Student: Our target is a bacterial UspA domain-containing protein, with this sequence: MVDIKRILVPVDGSDHSMNAAKYAVELARMSGAEIFLTHCHKPFPGILGEPYYQKAVNRIMKDADQLLDPFRKLFDEKGVPYVERIMEGPPREAVPNVARHEKCDLIIIGSRGLSDLEGLFLGSVTHRVLRAAPCPVMVIR

The starting design is a 65-residue minibinder: ENEKTKVLKKKLKDGSELVLKITERDIKVDPNTTYREFIFKLYRKDGDKEELLGELAAYQLKKKQ

Computed backbone of the complex, before any changes:
């Protein structure tokens, strides 16, 4: 039987991510779980020279920080415990890896395009996360 | 195995109770692919009255042995 103590919530700034976070709050309140707020930023550019390289890095990190602010406010206002994990790379690899490393019991992910997989009910990124995940994956529309 | 259910309860200050029922079952989507489906149903129970507040699903891929 599932025991919900550590909930991974990957976010990408879409409305789906915020909906997923809202459901995670309610489950955390019920179970006493801690939320692992996770975001995968774009790779840093490898071929730009200075000063353009540093400008690109700064923009990527600023965008990530601004993206997370609404989620921080949500969790703070609702009084749920959370930690942040900001990583580089494709979500299909990073999300399952964080879930495994942090021993998460549930992944709650927002998904766009579940309807485009009528018989499969999964989006392409969500499907890859589901196949690699070490725990159940809840998909929020 | 067929269906398994776990129940979590939390009493509210007004005397009512939140009840979370988690039901697990295997779902075969094709001959080679089976998922473990977890259905989360949240209820509010007030005496003999029980109201369903919401329902969500989670899935875990079952790997073949």

How does it sit on the target?

Tutor: All structures and effects on binding here are a prediction model's presumably reasonable guesses, not measurements. The binder lays a four-stranded sheet against a largely hydrophobic surface. On strand 4, its Y59 pairs backbone to backbone with target V137, L56 rests on target Y23, M138 and I140, and A58 meets target M138. On strand 3, binder F38 covers target V2 and P136, while F40 covers target I4 and M138. Binder L20, on strand 2, lies against the target helix carrying L27 and M30.

Each new design is made from the best so far, the parent, and compared with it.

Student: What happens with the binder swaps Y35L and F38Y?

Tutor: The pair is predicted to be neutral, so the parent stays. On strand 3, leucine 35 gives up tyrosine's contact with target L130, while tyrosine 38 covers target V2 and P136 as phenylalanine does. That suggests the first contact is dispensable and the ring at 38 has room for a hydroxyl.

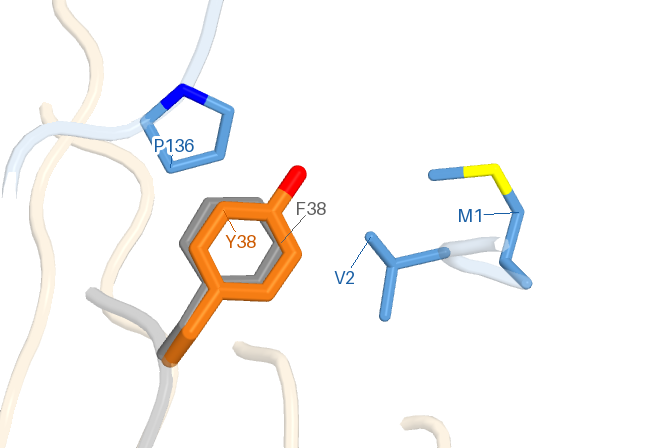
Binder swap F38Y is shown with the old side chain in gray, the new one in orange, and target M1, V2 and P136 in blue. Here and below, any dashes link polar atoms that lie close in one sampled model; the text counts only contacts that most of the models share.

Student: And K4M?

Tutor: Affinity is expected to stay about the same, and the swap is not kept. This strand 1 lysine only grazes target M1, and methionine finds no lasting partner.

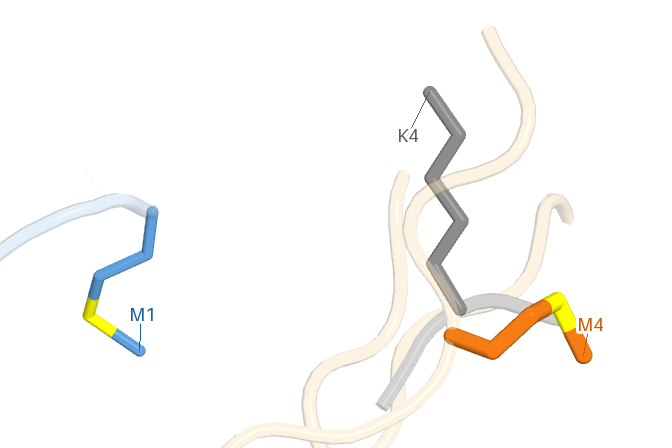
Binder swap K4M is shown with target M1.

Student: What about K9D, L18M, I22F and Y59H together?

Tutor: That design is expected to be a weaker binder and is dropped. Binder position 9 loses a faint touch on target M30, which position 18 still contacts. The larger side chain at 22 shifts from target V2 to I4, and histidine 59 keeps the backbone bond to target V137. These modest changes identify no clear culprit.

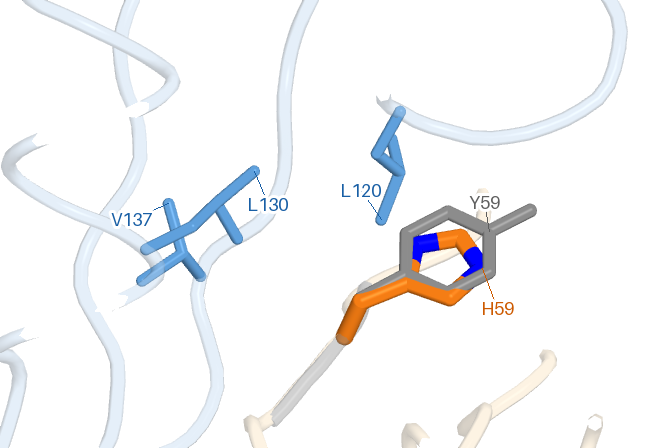
Binder swap Y59H is shown with target L120, L130 and V137.

Student: How does V29I fare?

Tutor: It is predicted to be neutral, leaving the parent in place. Neither side chain at this strand 2 position holds steadily to the target here. Binder I22 also slips off target V2, at no apparent cost.

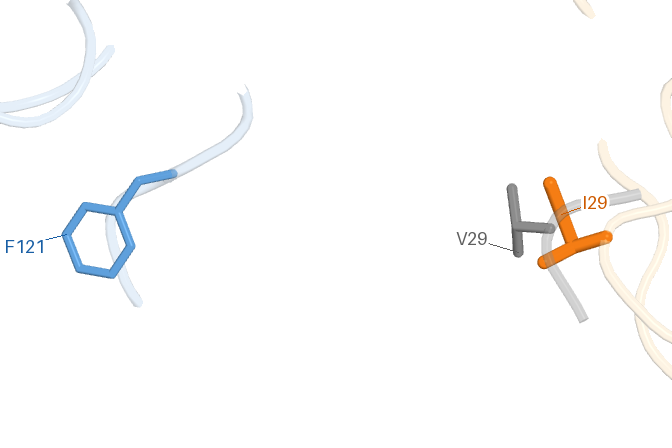
Binder swap V29I is shown with target F121.

Student: Suppose the swaps are E24F, Y35P, L56G and A58M.

Tutor: They are expected to reduce affinity greatly and are discarded. The binder cannot be placed reliably, so we can only reason from the parent. Glycine removes the leucine resting on target Y23, M138 and I140, methionine may crowd target M138, and proline may distort strand 3. Phenylalanine also lacks the glutamate side chain's capacity to hydrogen bond. Any of these could contribute.

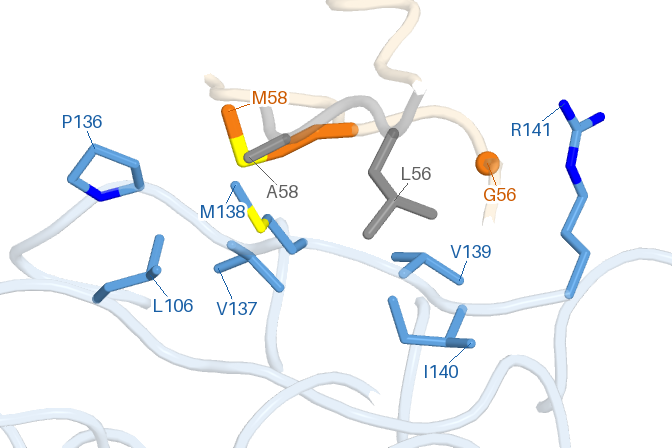
Binder swaps A58M and L56G are shown with target residues including L106, M138 and I140.

Student: What do F38T and Y59F do?

Tutor: They are predicted to be deleterious, so the parent stands. The new pose is uncertain, but threonine probably cannot cover target V2 and P136 as a ring does. Binder position 59 loses its hydroxyl at the same time, and the effects cannot be separated.

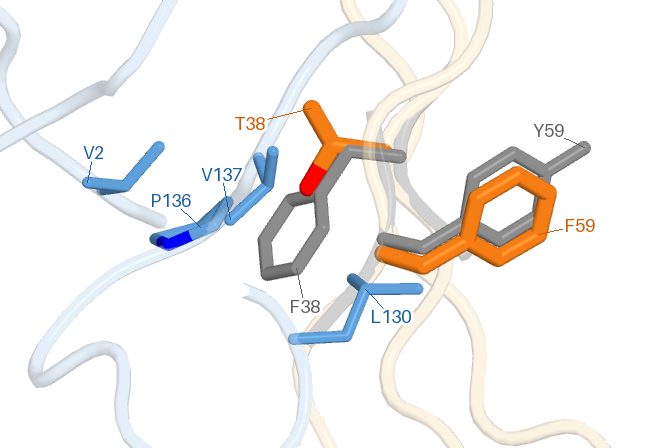
Binder swaps Y59F and F38T are shown with target V2, L130, P136 and V137.

Student: And K6S, L56K, A58I and L61A?

Tutor: This is expected to be a much weaker binder, with no trustworthy pose, and it is set aside. Lysine 56 would bring a charge onto the hydrophobic patch around target M138, where isoleucine 58 may be too bulky. The other swaps shorten side chains that meet target M1 and R131 in the parent.

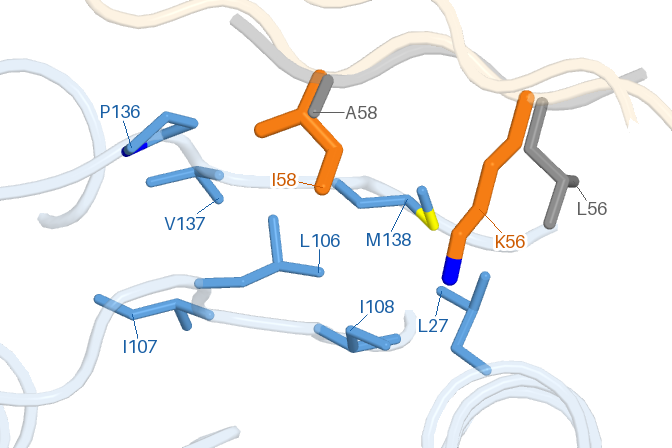
Binder swaps L56K and A58I, laid onto the parent's pose, are shown with target residues including L27, L106 and M138.

Student: What comes of E37R and Q60K?

Tutor: They are expected to enhance affinity, and this design becomes the parent. Glutamate 37 on strand 3 has no steady partner, whereas arginine forms a salt bridge with target E118. Lysine 60 lies against target C135 and P136, as glutamine does. Turning a like charge into an opposite one is a plausible explanation, though neither swap appears alone.

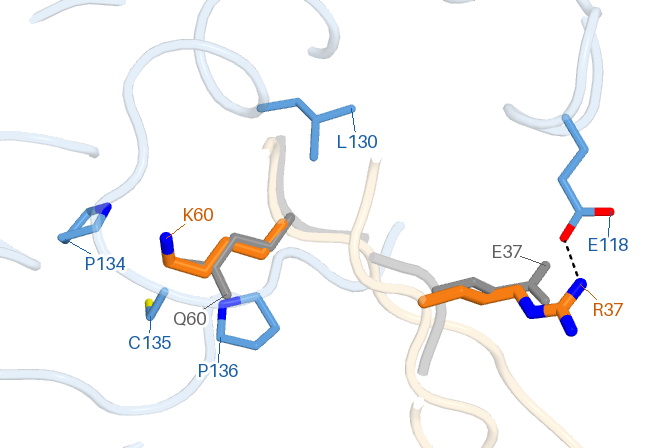
Binder swaps Q60K and E37R are shown with target residues including E118, C135 and P136.

Student: How about G54M?

Tutor: It is predicted to be beneficial and is carried forward. Glycine offers the target no side chain from this spot on strand 4, while methionine reaches target Y23 and L27. The gain belongs to this swap alone, probably because it buries more hydrophobic surface. Replacing glycine may also steady the strand.

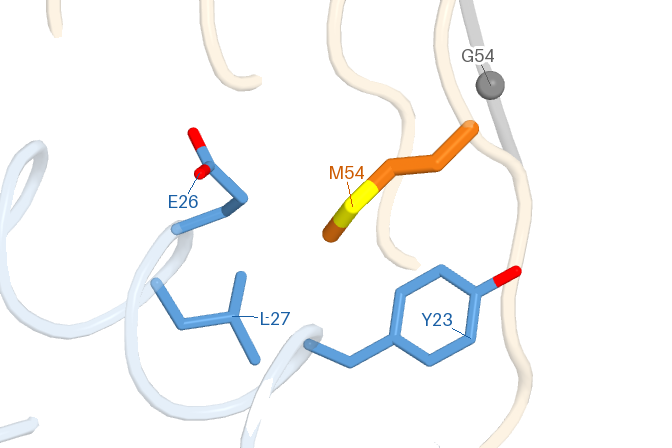
Binder swap G54M is shown with target Y23, E26 and L27.

Student: What about E24A, L56F, Y59F and K60M?

Tutor: The combination is expected to reduce affinity and is not kept. Binder positions 56 and 60 retain their partners, but alanine 24 trades a hydrogen bond to target V2 for contact with target M1. The ring at 59 moves from target L117, which it touches in the current parent, to target L130. Binder R37 also loses its salt bridge, so lost polar contacts may be part of the cost.

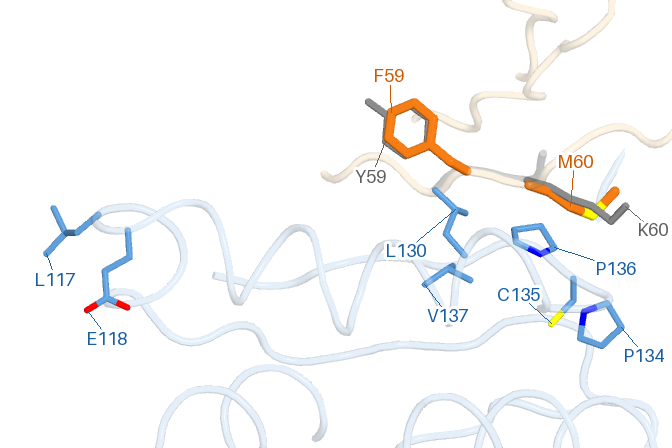
Binder swaps Y59F and K60M are shown with target residues including L117, L130, C135 and P136.

Student: And L8A, K10Q, Y35F and A57V?

Tutor: They are predicted to be strongly deleterious, so the parent stays. On strand 1, leucine 8 sits against target M30 and S31, whereas alanine only brushes the surface. Glutamine 10 loses the hydrogen bond to target R29's backbone. Binder position 35 keeps target L117 but releases L130, and position 57 remains marginal. Binder F40 and L56 lose target L27 and I140 respectively, suggesting that the sheet loosens more widely.

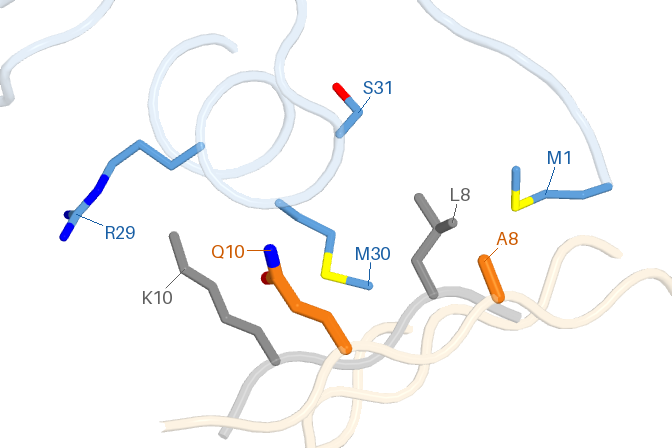
Binder swaps L8A and K10Q are shown with target M1, R29, M30 and S31.

Student: What does L20Y do?

Tutor: That design is expected to be a far weaker binder and is dropped. Leucine 20 fits against target L27 and M30, but tyrosine keeps only M30. Its binder neighbors suffer too: L8 loses target S31, K10 loses target M30, and F40 loses target L27. The larger, more polar ring probably props the sheet away from the helix.

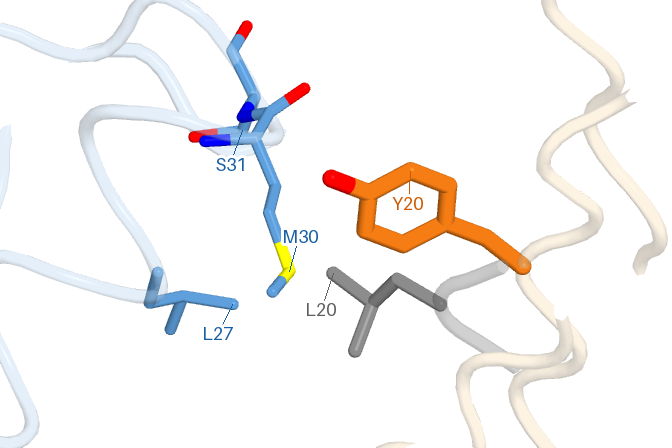
Binder swap L20Y is shown with target L27, M30 and S31.

Student: How do E24L and Y59N fare?

Tutor: They are expected to reduce affinity, and neither is kept. Leucine 24 loses the hydrogen bond to target V2. Asparagine 59 preserves the backbone pairing but no longer covers target L117. Binder A58 and K60 gain contacts with target prolines, while R37 loses its salt bridge and F40 leaves target L106. The bond from position 24 also vanishes in the neutral Y35L and F38Y design, so I suspect the missing ring matters more.

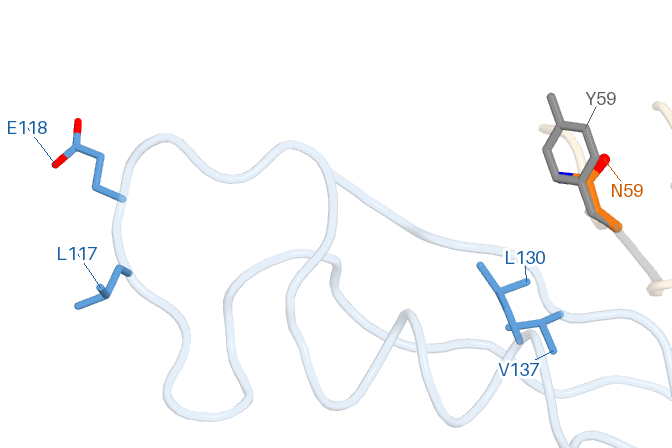
Binder swap Y59N is shown with target L117, E118, L130 and V137.

Student: Suppose we take K6Q, L18N, E50K and L61E.

Tutor: This is expected to be a stronger binder, and it becomes the parent. Leucine 61 hardly reaches target R131 in the outgoing parent, while glutamate forms a salt bridge with it. Glutamine 6 gives up a salt bridge with target D3, but keeps its other contacts and adds packing against target V2. Asparagine 18 still meets target M30, and position 50 has no steady contact either way. The new charge pair may help, but no swap can take sole credit.

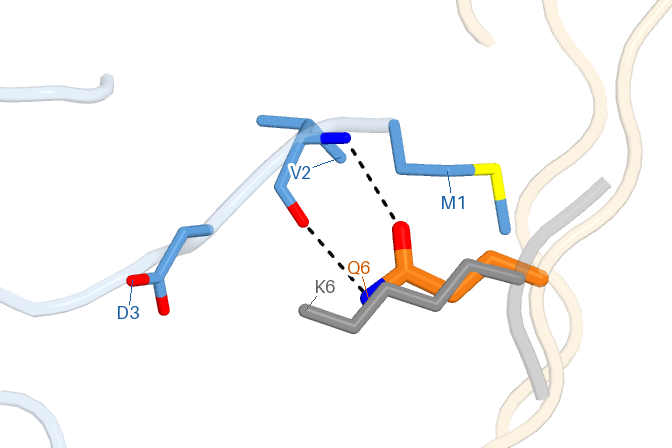
Binder swap K6Q is shown with target M1, V2 and D3.

Student: What about L20F, F40I, M54Q and A58G?

Tutor: A large loss of affinity is predicted, and the design is discarded. No dependable pose emerges. In the parent, all these positions touch target L27 or M138, so changing their size or polarity together probably spoils the hydrophobic center of the interface.

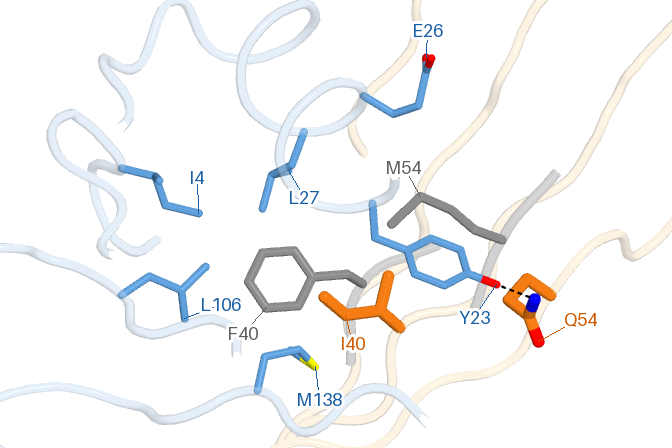
Binder swaps F40I and M54Q are shown with target residues including I4, Y23, L27 and M138.

Student: And D30S with A57F?

Tutor: They are predicted to be neutral and are not adopted. Binder position 30 has no steady partner, and phenylalanine 57 only skims target V137, M138 and V139, as alanine does. Side chains alternate along a strand, so 57 probably points away from the surface that 56 and 58 cover.

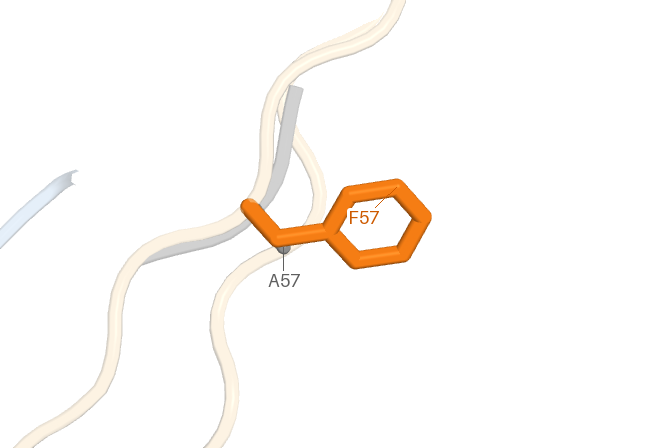
Binder swap A57F is shown with no target residue near enough to draw.

Student: What happens with K13P?

Tutor: No real change in affinity is expected, so the parent remains. Neither residue engages the target from this binder loop. Elsewhere, binder I27 leaves target E118 and binder E61 loses its salt bridge with target R131, which cautions against treating that bridge as essential.

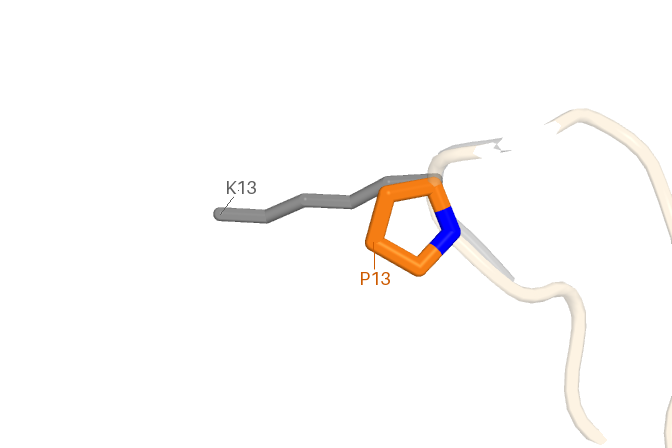
Binder swap K13P is shown with no target residue within drawing range.

Student: How about K4R with A57F?

Tutor: This pair is predicted to be neutral and is left out. Arginine 4 grazes target M1 as lysine does, and position 57 stays peripheral. Binder M54 gains contact with target E26, as in the other A57F design, without evident benefit.

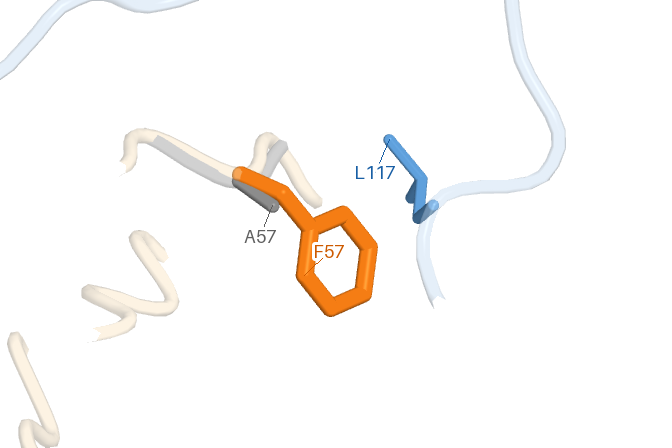
Binder swap A57F is shown with target L117.

Student: Where does that leave us?

Tutor: The best design overall carries K6Q, L18N, E37R, E50K, G54M, Q60K and L61E. It is expected to be a much stronger binder than the start, and its interface is predicted with confidence. Its sequence is: ENEKTQVLKKKLKDGSENVLKITERDIKVDPNTTYRRFIFKLYRKDGDKKELLMELAAYKEKKKQ

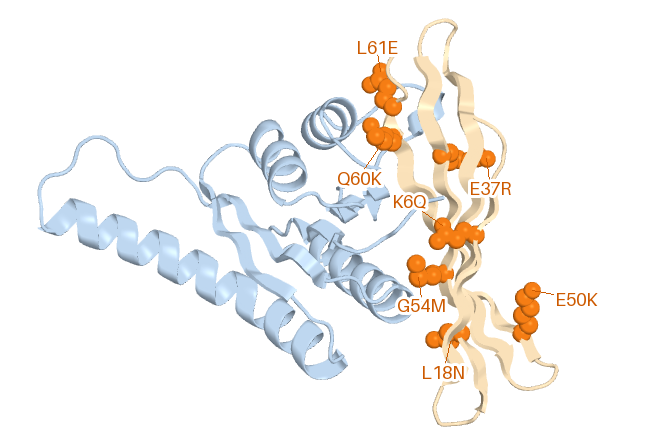
The whole final complex is shown with the target in pale blue, the binder in pale orange, and side chains that differ from the start as orange spheres.

Student: So what does this target want from a binder?

Tutor: The predictions favor a closely fitted hydrophobic sheet. Binder L8 and L20 lie on the target helix around M30, and methionine at 54 extends coverage over target Y23 and L27. Aromatic rings at 38 and 40 cover target V2, I4, P136 and M138, beside leucine at 56 and a small alanine at 58. Binder Y59 pairs with the backbone of target V137 and contacts target L117. Every design replacing it is predicted to be weaker, though each carries other swaps too.

Around that center, the predictions favor complementary charges, with arginine at 37 facing target E118 and, less certainly, glutamate at 61 facing target R131. Binder Q6 and K10 supply hydrogen bonds to the target's backbone, and K60 rests on target C135 and P136.

They argue most directly against tyrosine at binder position 20. Combined swaps also suggest avoiding smaller side chains at 8, 38 or 40, glycine or a charge at 56, and extra bulk at 58. The swaps at 4, 13, 29 and 30, and a ring at 57, offer no predicted gain.